User: How does a small helical binder grip a site made mostly of loops, where oily side chains lie among asparagines, acids and exposed backbone? The target is a metazoan U2A'/phosphoprotein 32 family A C-terminal domain-containing protein.

Target: MARITEELIRRRSEHNNLEITTLEEISLHQQDIEKIEHLDKWCRNLKILYLQSNLIPKIENVGRLKYLEYLNLALNNITKVENLSGCESLQKLDFTVNFIGDLLSVESLKVNEHLKEM

Starting binder: MSEEVRRLLEAYVKIQPAGLIELKAMRQYAKETGDEEAWRAYEDFKEALVEFMKDLGREILRLEAAS

This is the structural model for those sequences.
Amino acid sequence: MARITEELIRRRSEHNNLEITTLEEISLHQQDIEKIEHLDKWCRNLKILYLQSNLIPKIENVGRLKYLEYLNLALNNITKVENLSGCESLQKLDFTVNFIGDLLSVESLKVNEHLKEM
Amino acid sequence: MSEEVRRLLEAYVKIQPAGLIELKAMRQYAKETGDEEAWRAYEDFKEALVEFMKDLGREILRLEAAS
Repeated sequence: MARITEELIRRRSEHNNLEITTLEEISLHQQDIEKIEHLDKWCRNLKILYLQSNLIPKIENVGRLKYLEYLNLALNNITKVENLSGCESLQKLDFTVNFIGDLLSVESLKVNEHLKEM
Repeated sequence: MSEEVRRLLEAYVKIQPAGLIELKAMRQYAKETGDEEAWRAYEDFKEALVEFMKDLGREILRLEAAS
């Protein structure tokens, strides 16, 4: 069970000498991550976020990622599609194979006007 | 909500956890044995499960939007 830390972000992005606030893409797949956190504060310019194959139970803490275009949450433990209205640029969302109990909860995605693929 | 959509939603909700449980068991076995055929079976099942669930979810959403 792991948490997102600045060290993990720098290791996965080789951003050791740059401000992580400039980061546009990061792969955090298969890191046993249990919670989405810090990215909407530390990495506000993200466009592409890979989080597949982790242990995430809830979509949260992504509302300030206004430039995020692609979010991969496949193969996690998520129960509801929610909290994505702040991702105003979102074009592609993958939540394939999770624990979605109410697939129709994707109604929350109506406000994501640019979403073209799920 | 149509009866067709209800039946598909039931399948969707039940298959996901069953598939994830089986996938985790296959991965554990492949790790413990180091068997290359077990790793291949794991990757094949993972790919098939993802593809199947993606197709099923898209069809459910298509049918609900059309009604």

Model: It has to cover the oily patches without leaving buried polar groups unpartnered. Nothing here has been made or tested, so structures and outcomes alike are predictions. Each trial applies swaps to the template, the best binder so far, and is judged against it.

User: Trial 1 makes M53Y, K54H and R58Y on helix 2. M53 packs on target V97, K54 pairs with target D94 and rests on T96, and R58 grazes target E117 and M118. What happens?

Model: The modelled interface deteriorates, and the binder has no reliable placement. The rings may crowd the surface, but no single swap can be blamed.

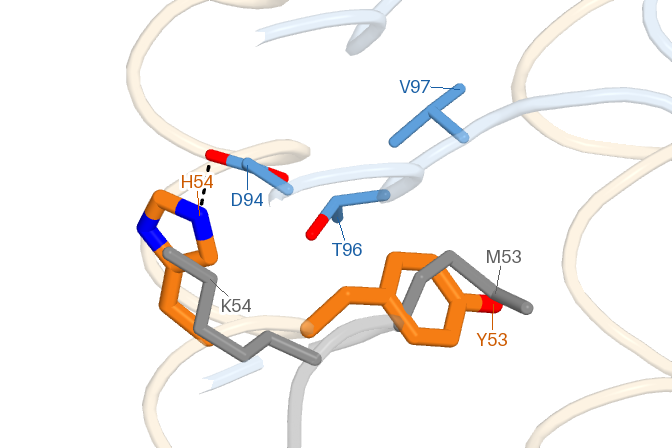
K54H and M53Y near target D94, T96 and V97, with old side chains gray, new ones orange and target residues blue. Dashes in these pictures mark polar contacts in a single prediction; the discussion ignores those that don't recur across predictions.

User: Trial 2 is V50H. The valine sits against target L75 and T96.

Model: The modelled interaction gets weaker, leaving the pose uncertain. A polar ring probably suits the leucine's oily surface poorly.

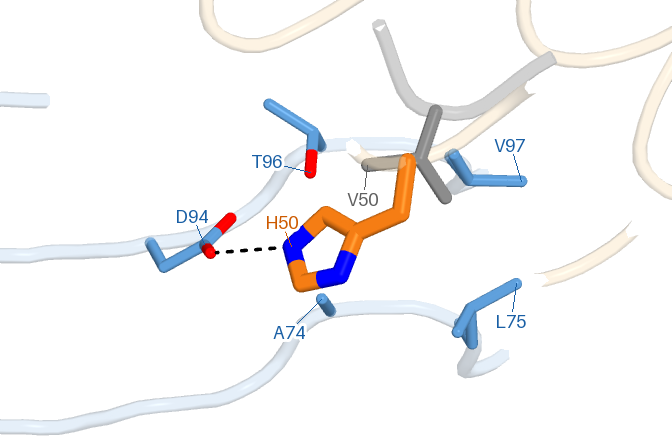
V50H beside target L75 and T96.

User: Trial 3 combines V50L, K54R and G57A. V50 and K54 have the contacts just described, and G57 skims target L103.

Model: The modelled interface improves, and all three swaps enter the template. Each new residue keeps its predecessor's partners, so contacts alone don't explain the gain. Leucine may fill space better and alanine may steady the helix, but their effects aren't separated.

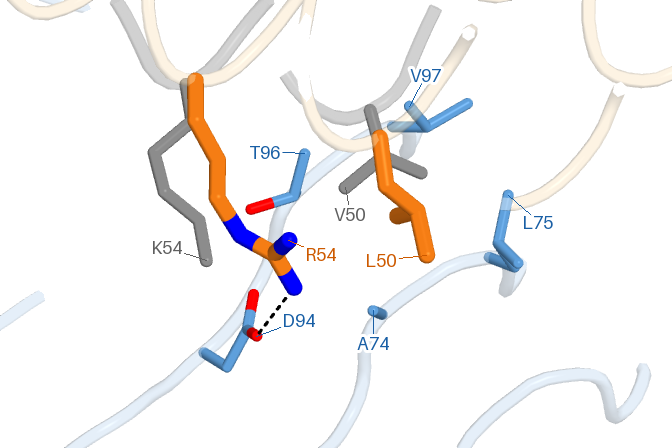
V50L and K54R near target L75, D94 and T96.

User: What about I60Y in trial 4? I60 leans on target L103.

Model: The modelled interaction becomes much weaker, with no dependable pose. Tyrosine is perhaps too bulky for the space isoleucine occupies.

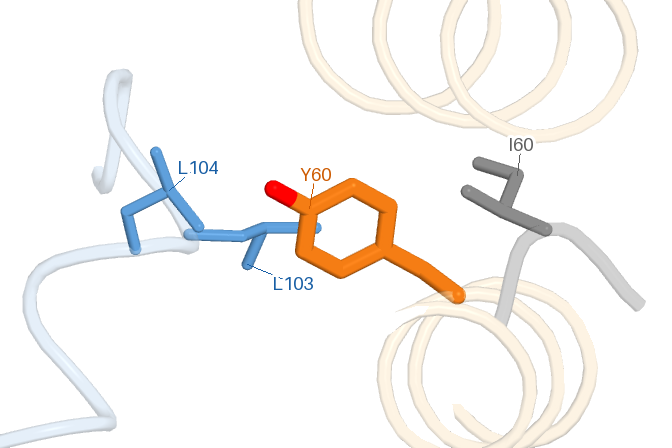
I60Y next to target L103 and L104.

User: Trial 5 tries L50K, where leucine covers target L75 and T96.

Model: The modelled interface deteriorates. Lysine still reaches both residues, but binder R54 loses target T96. As with histidine, polarity seems unwelcome here.

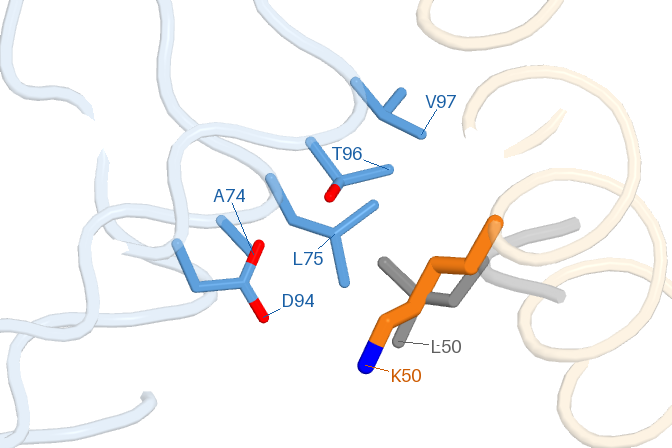
L50K among target L75, D94 and T96.

User: Trial 6 brings R27A, L50I and I60V. R27, on helix 1, forms a salt bridge with target D32, L50 touches target L75 and T96, and I60 touches target L103.

Model: A far weaker modelled interaction results, and no trustworthy pose. Alanine cannot keep the salt bridge, and two hydrophobic contacts are reshaped at once; any of these could contribute.

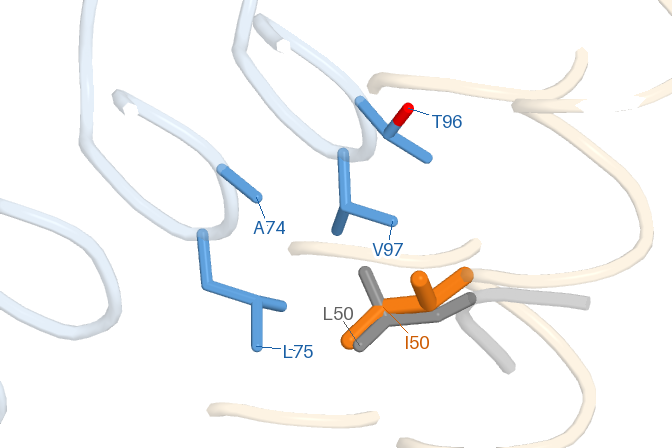
L50I facing target L75 and T96.

User: Trial 7 is M53V alone. Methionine lies against target V97.

Model: The modelled interaction gets stronger, so V53 joins the template. It packs on target T96 as well as V97, although binder Q16 loses its hydrogen bond to target I100 and binder R54 slips off T96. A compact, branched side chain seems to fit this spot more snugly.

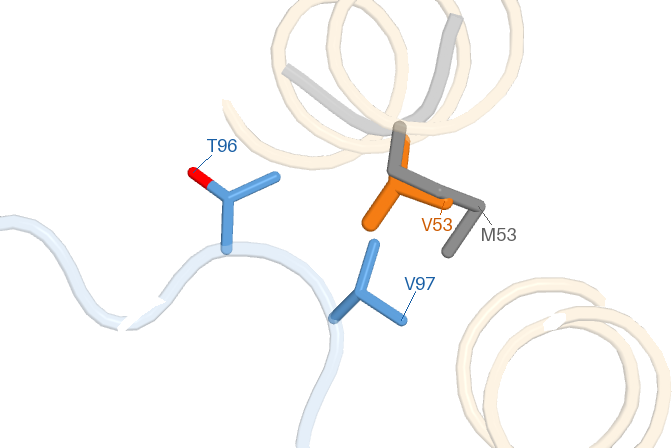
M53V against target T96 and V97.

User: Trial 8 makes D55E, at a binder position with no lasting target contact.

Model: The modelled interface is essentially unchanged, and the template stays. Glutamate finds no partner either, which likely explains this, though binder L61 picks up target L103.

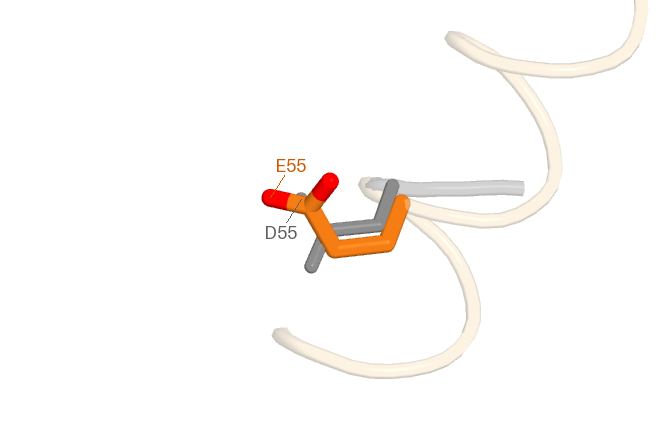
D55E, with no target residue near enough to draw.

User: Trial 9 joins Y42L, L50A and E64M. Y42 brushes target Q30, L50 meets target L75 and T96, and E64 rests on target L104.

Model: The modelled interface deteriorates sharply, and the binder's position becomes unclear. Alanine could leave a gap over L75, but the other swaps may share responsibility.

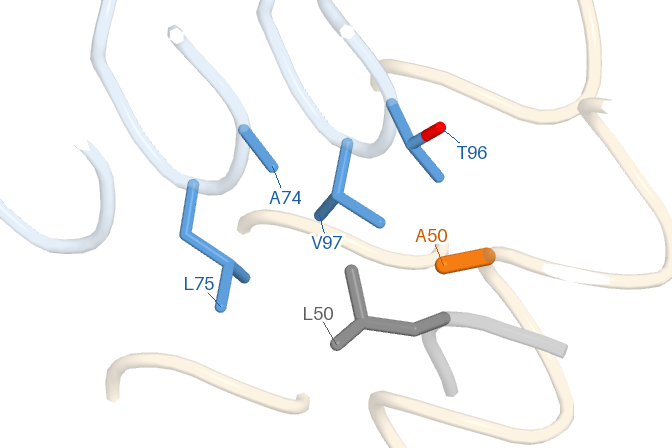
L50A near target L75 and T96.

User: In trial 10 come Y12G, L20F and R54E. Y12 packs on target L103, L20 nestles among target L75, V97 and F99, and R54 is only just touching target D94 and T96.

Model: The modelled interaction gets much weaker, without a credible pose. Glycine removes a ring and may loosen helix 1, phenylalanine may crowd, and glutamate brings like charge near D94. Their shares are unknown.

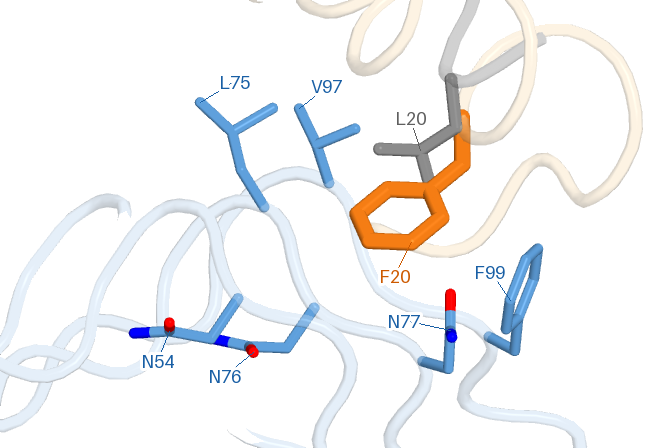
L20F amid target L75, V97 and F99.

User: Trial 11 is K24R. This helix 1 lysine hardly reaches target L55 and N77.

Model: The modelled interface improves greatly, and R24 is carried forward. It hydrogen-bonds to target N77 and the backbone of target N54. Binder Q16 regains the target I100 backbone, binder L23 settles on target L75, and binder R27 on target Q30. Arginine's broad, flat tip can donate hydrogen bonds in several directions, plausibly seating the whole helix.

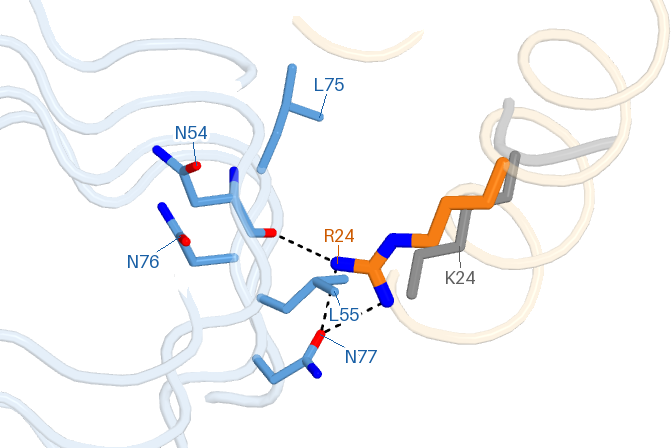
K24R beside target N54, L55 and N77.

User: Trial 12 makes M1A, L20I and R54I. M1 grazes target L104, L20 contacts target L75, V97 and F99, and R54 pairs with target D94.

Model: Here the modelled interaction is far weaker. A1 has no steady contact, I20 keeps leucine's partners, and I54 trades the salt bridge for packing on target M118. Isoleucine's different branching might fit poorly, but the cause isn't isolated.

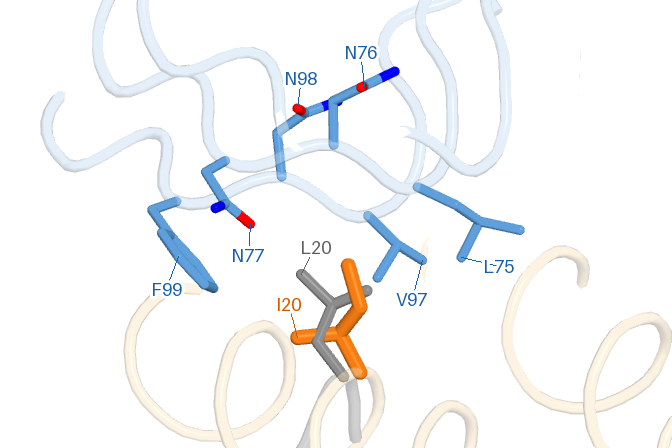
L20I near target L75, V97 and F99.

User: Trial 13 is Q16A, L23R and K46E. Q16 packs on target V97 and N98 and hydrogen-bonds to the target backbone at N98 and I100. L23 and K46 both touch target L75.

Model: The modelled interface deteriorates severely, and no pose is convincing. Alanine cannot make those side-chain hydrogen bonds, and the charges around L75 change too. Either could be costly.

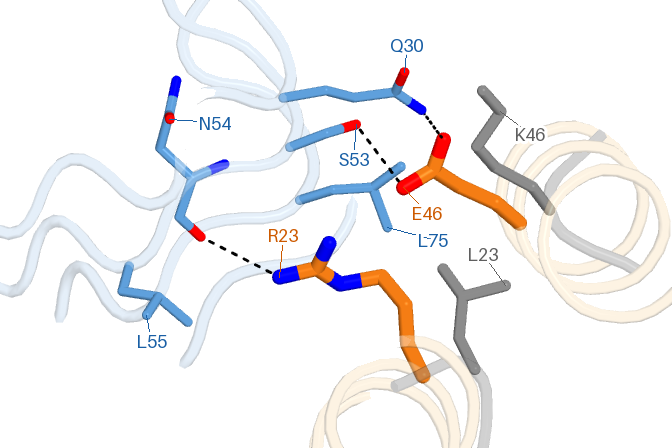
K46E and L23R around target Q30, S53 and L75.

User: Trial 14 tries L20V by itself, at the leucine spanning target L75, V97 and F99.

Model: The modelled interaction weakens. Valine holds only F99, and binder Q16 loses its bond to target I100. Valine is apparently too short to span the patch.

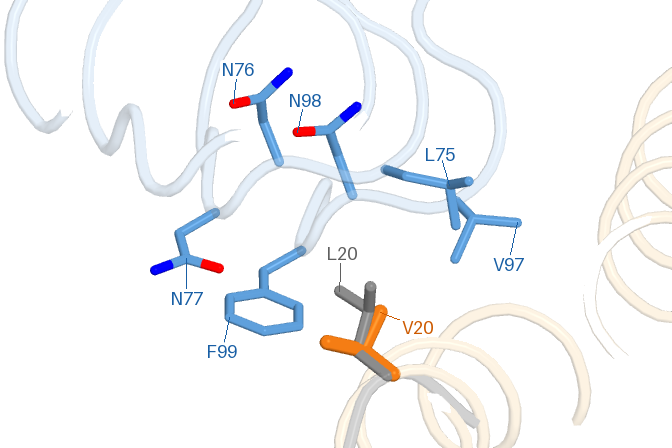
L20V facing target L75, V97 and F99.

User: Trial 15 is R54S, replacing the arginine paired with target D94.

Model: The modelled interface holds about level, so the template keeps R54. Serine only skims target T96. The salt bridge thus appears dispensable, perhaps because water competes for it, and its loss alone is unlikely to explain trial 12.

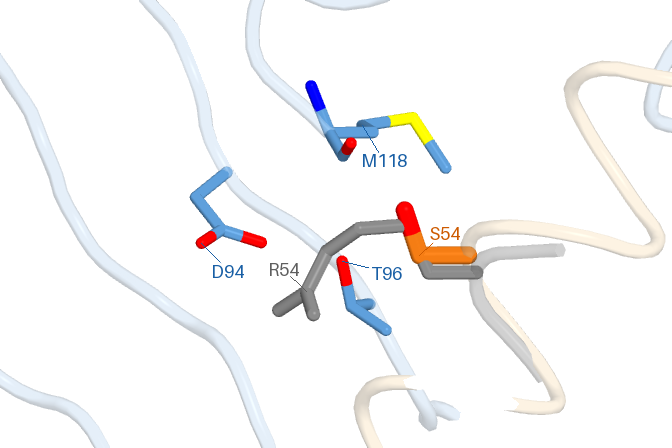
R54S near target D94 and T96.

User: Trial 16 groups L9I, K46F and R54L. L9 lies on target L103 and L104, K46 on target L75, and R54 bridges to target D94.

Model: The modelled interaction gets much weaker, and placement is unreliable. Since serine is tolerated at 54, altered packing is a likelier cause than the lost charge, though which swap matters is unresolved.

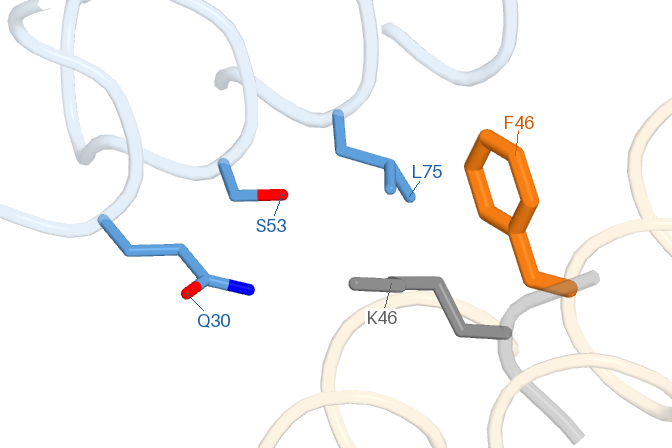
K46F beside target Q30, S53 and L75.

User: Trial 17 makes Y12F, K46V and I60V. Y12 and I60 pack on target L103, and K46 on target L75.

Model: The modelled interface deteriorates greatly, with no well-defined pose. Each swap trims a side chain, so coverage of the target leucines may thin, but the effects can't be separated.

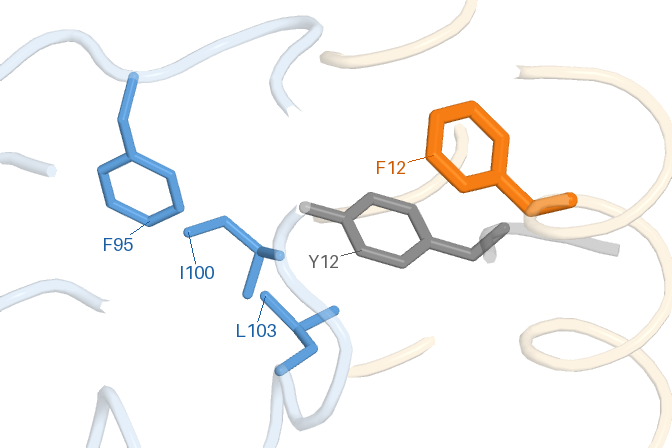
Y12F, laid onto the earlier design's pose, near target F95, I100 and L103.

User: Which design is best overall?

Model: The template from trial 11, carrying K24R, V50L, M53V, K54R and G57A. Its modelled interaction is far stronger than the start's, and its pose is confidently predicted.

Final binder: MSEEVRRLLEAYVKIQPAGLIELRAMRQYAKETGDEEAWRAYEDFKEALLEFVRDLAREILRLEAAS

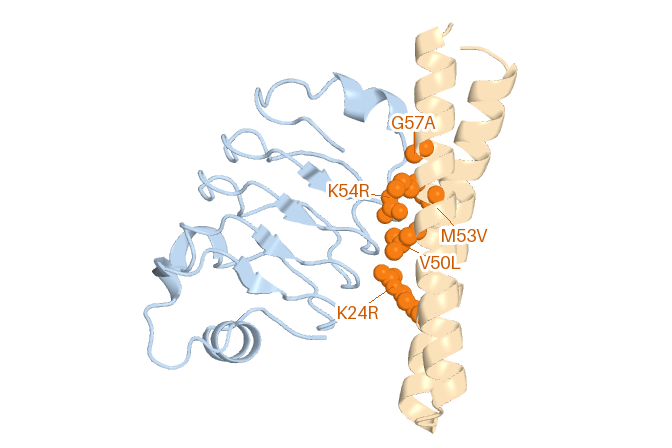
The final complex, target pale blue and binder pale orange, with side chains that differ from the start as orange spheres.

User: So what does this target want?

Model: The predictions favor fitted hydrophobic side chains over target L75, T96, V97 and F99: leucine at binder positions 20 and 50, and compact valine at 53. Binder L9, Y12, I60 and L61 cover target L103. Among polar contacts, arginine at 24, bonding to target N54 and N77, has the clearest support. Binder Q16 engages the target backbone at N98 and I100, and binder R27 pairs with target D32, though neither is swapped alone. Binder positions 54 and 55 tolerate serine and glutamate respectively. The predictions argue against histidine or lysine at 50, tyrosine at 60, and shortening leucine 20 to valine.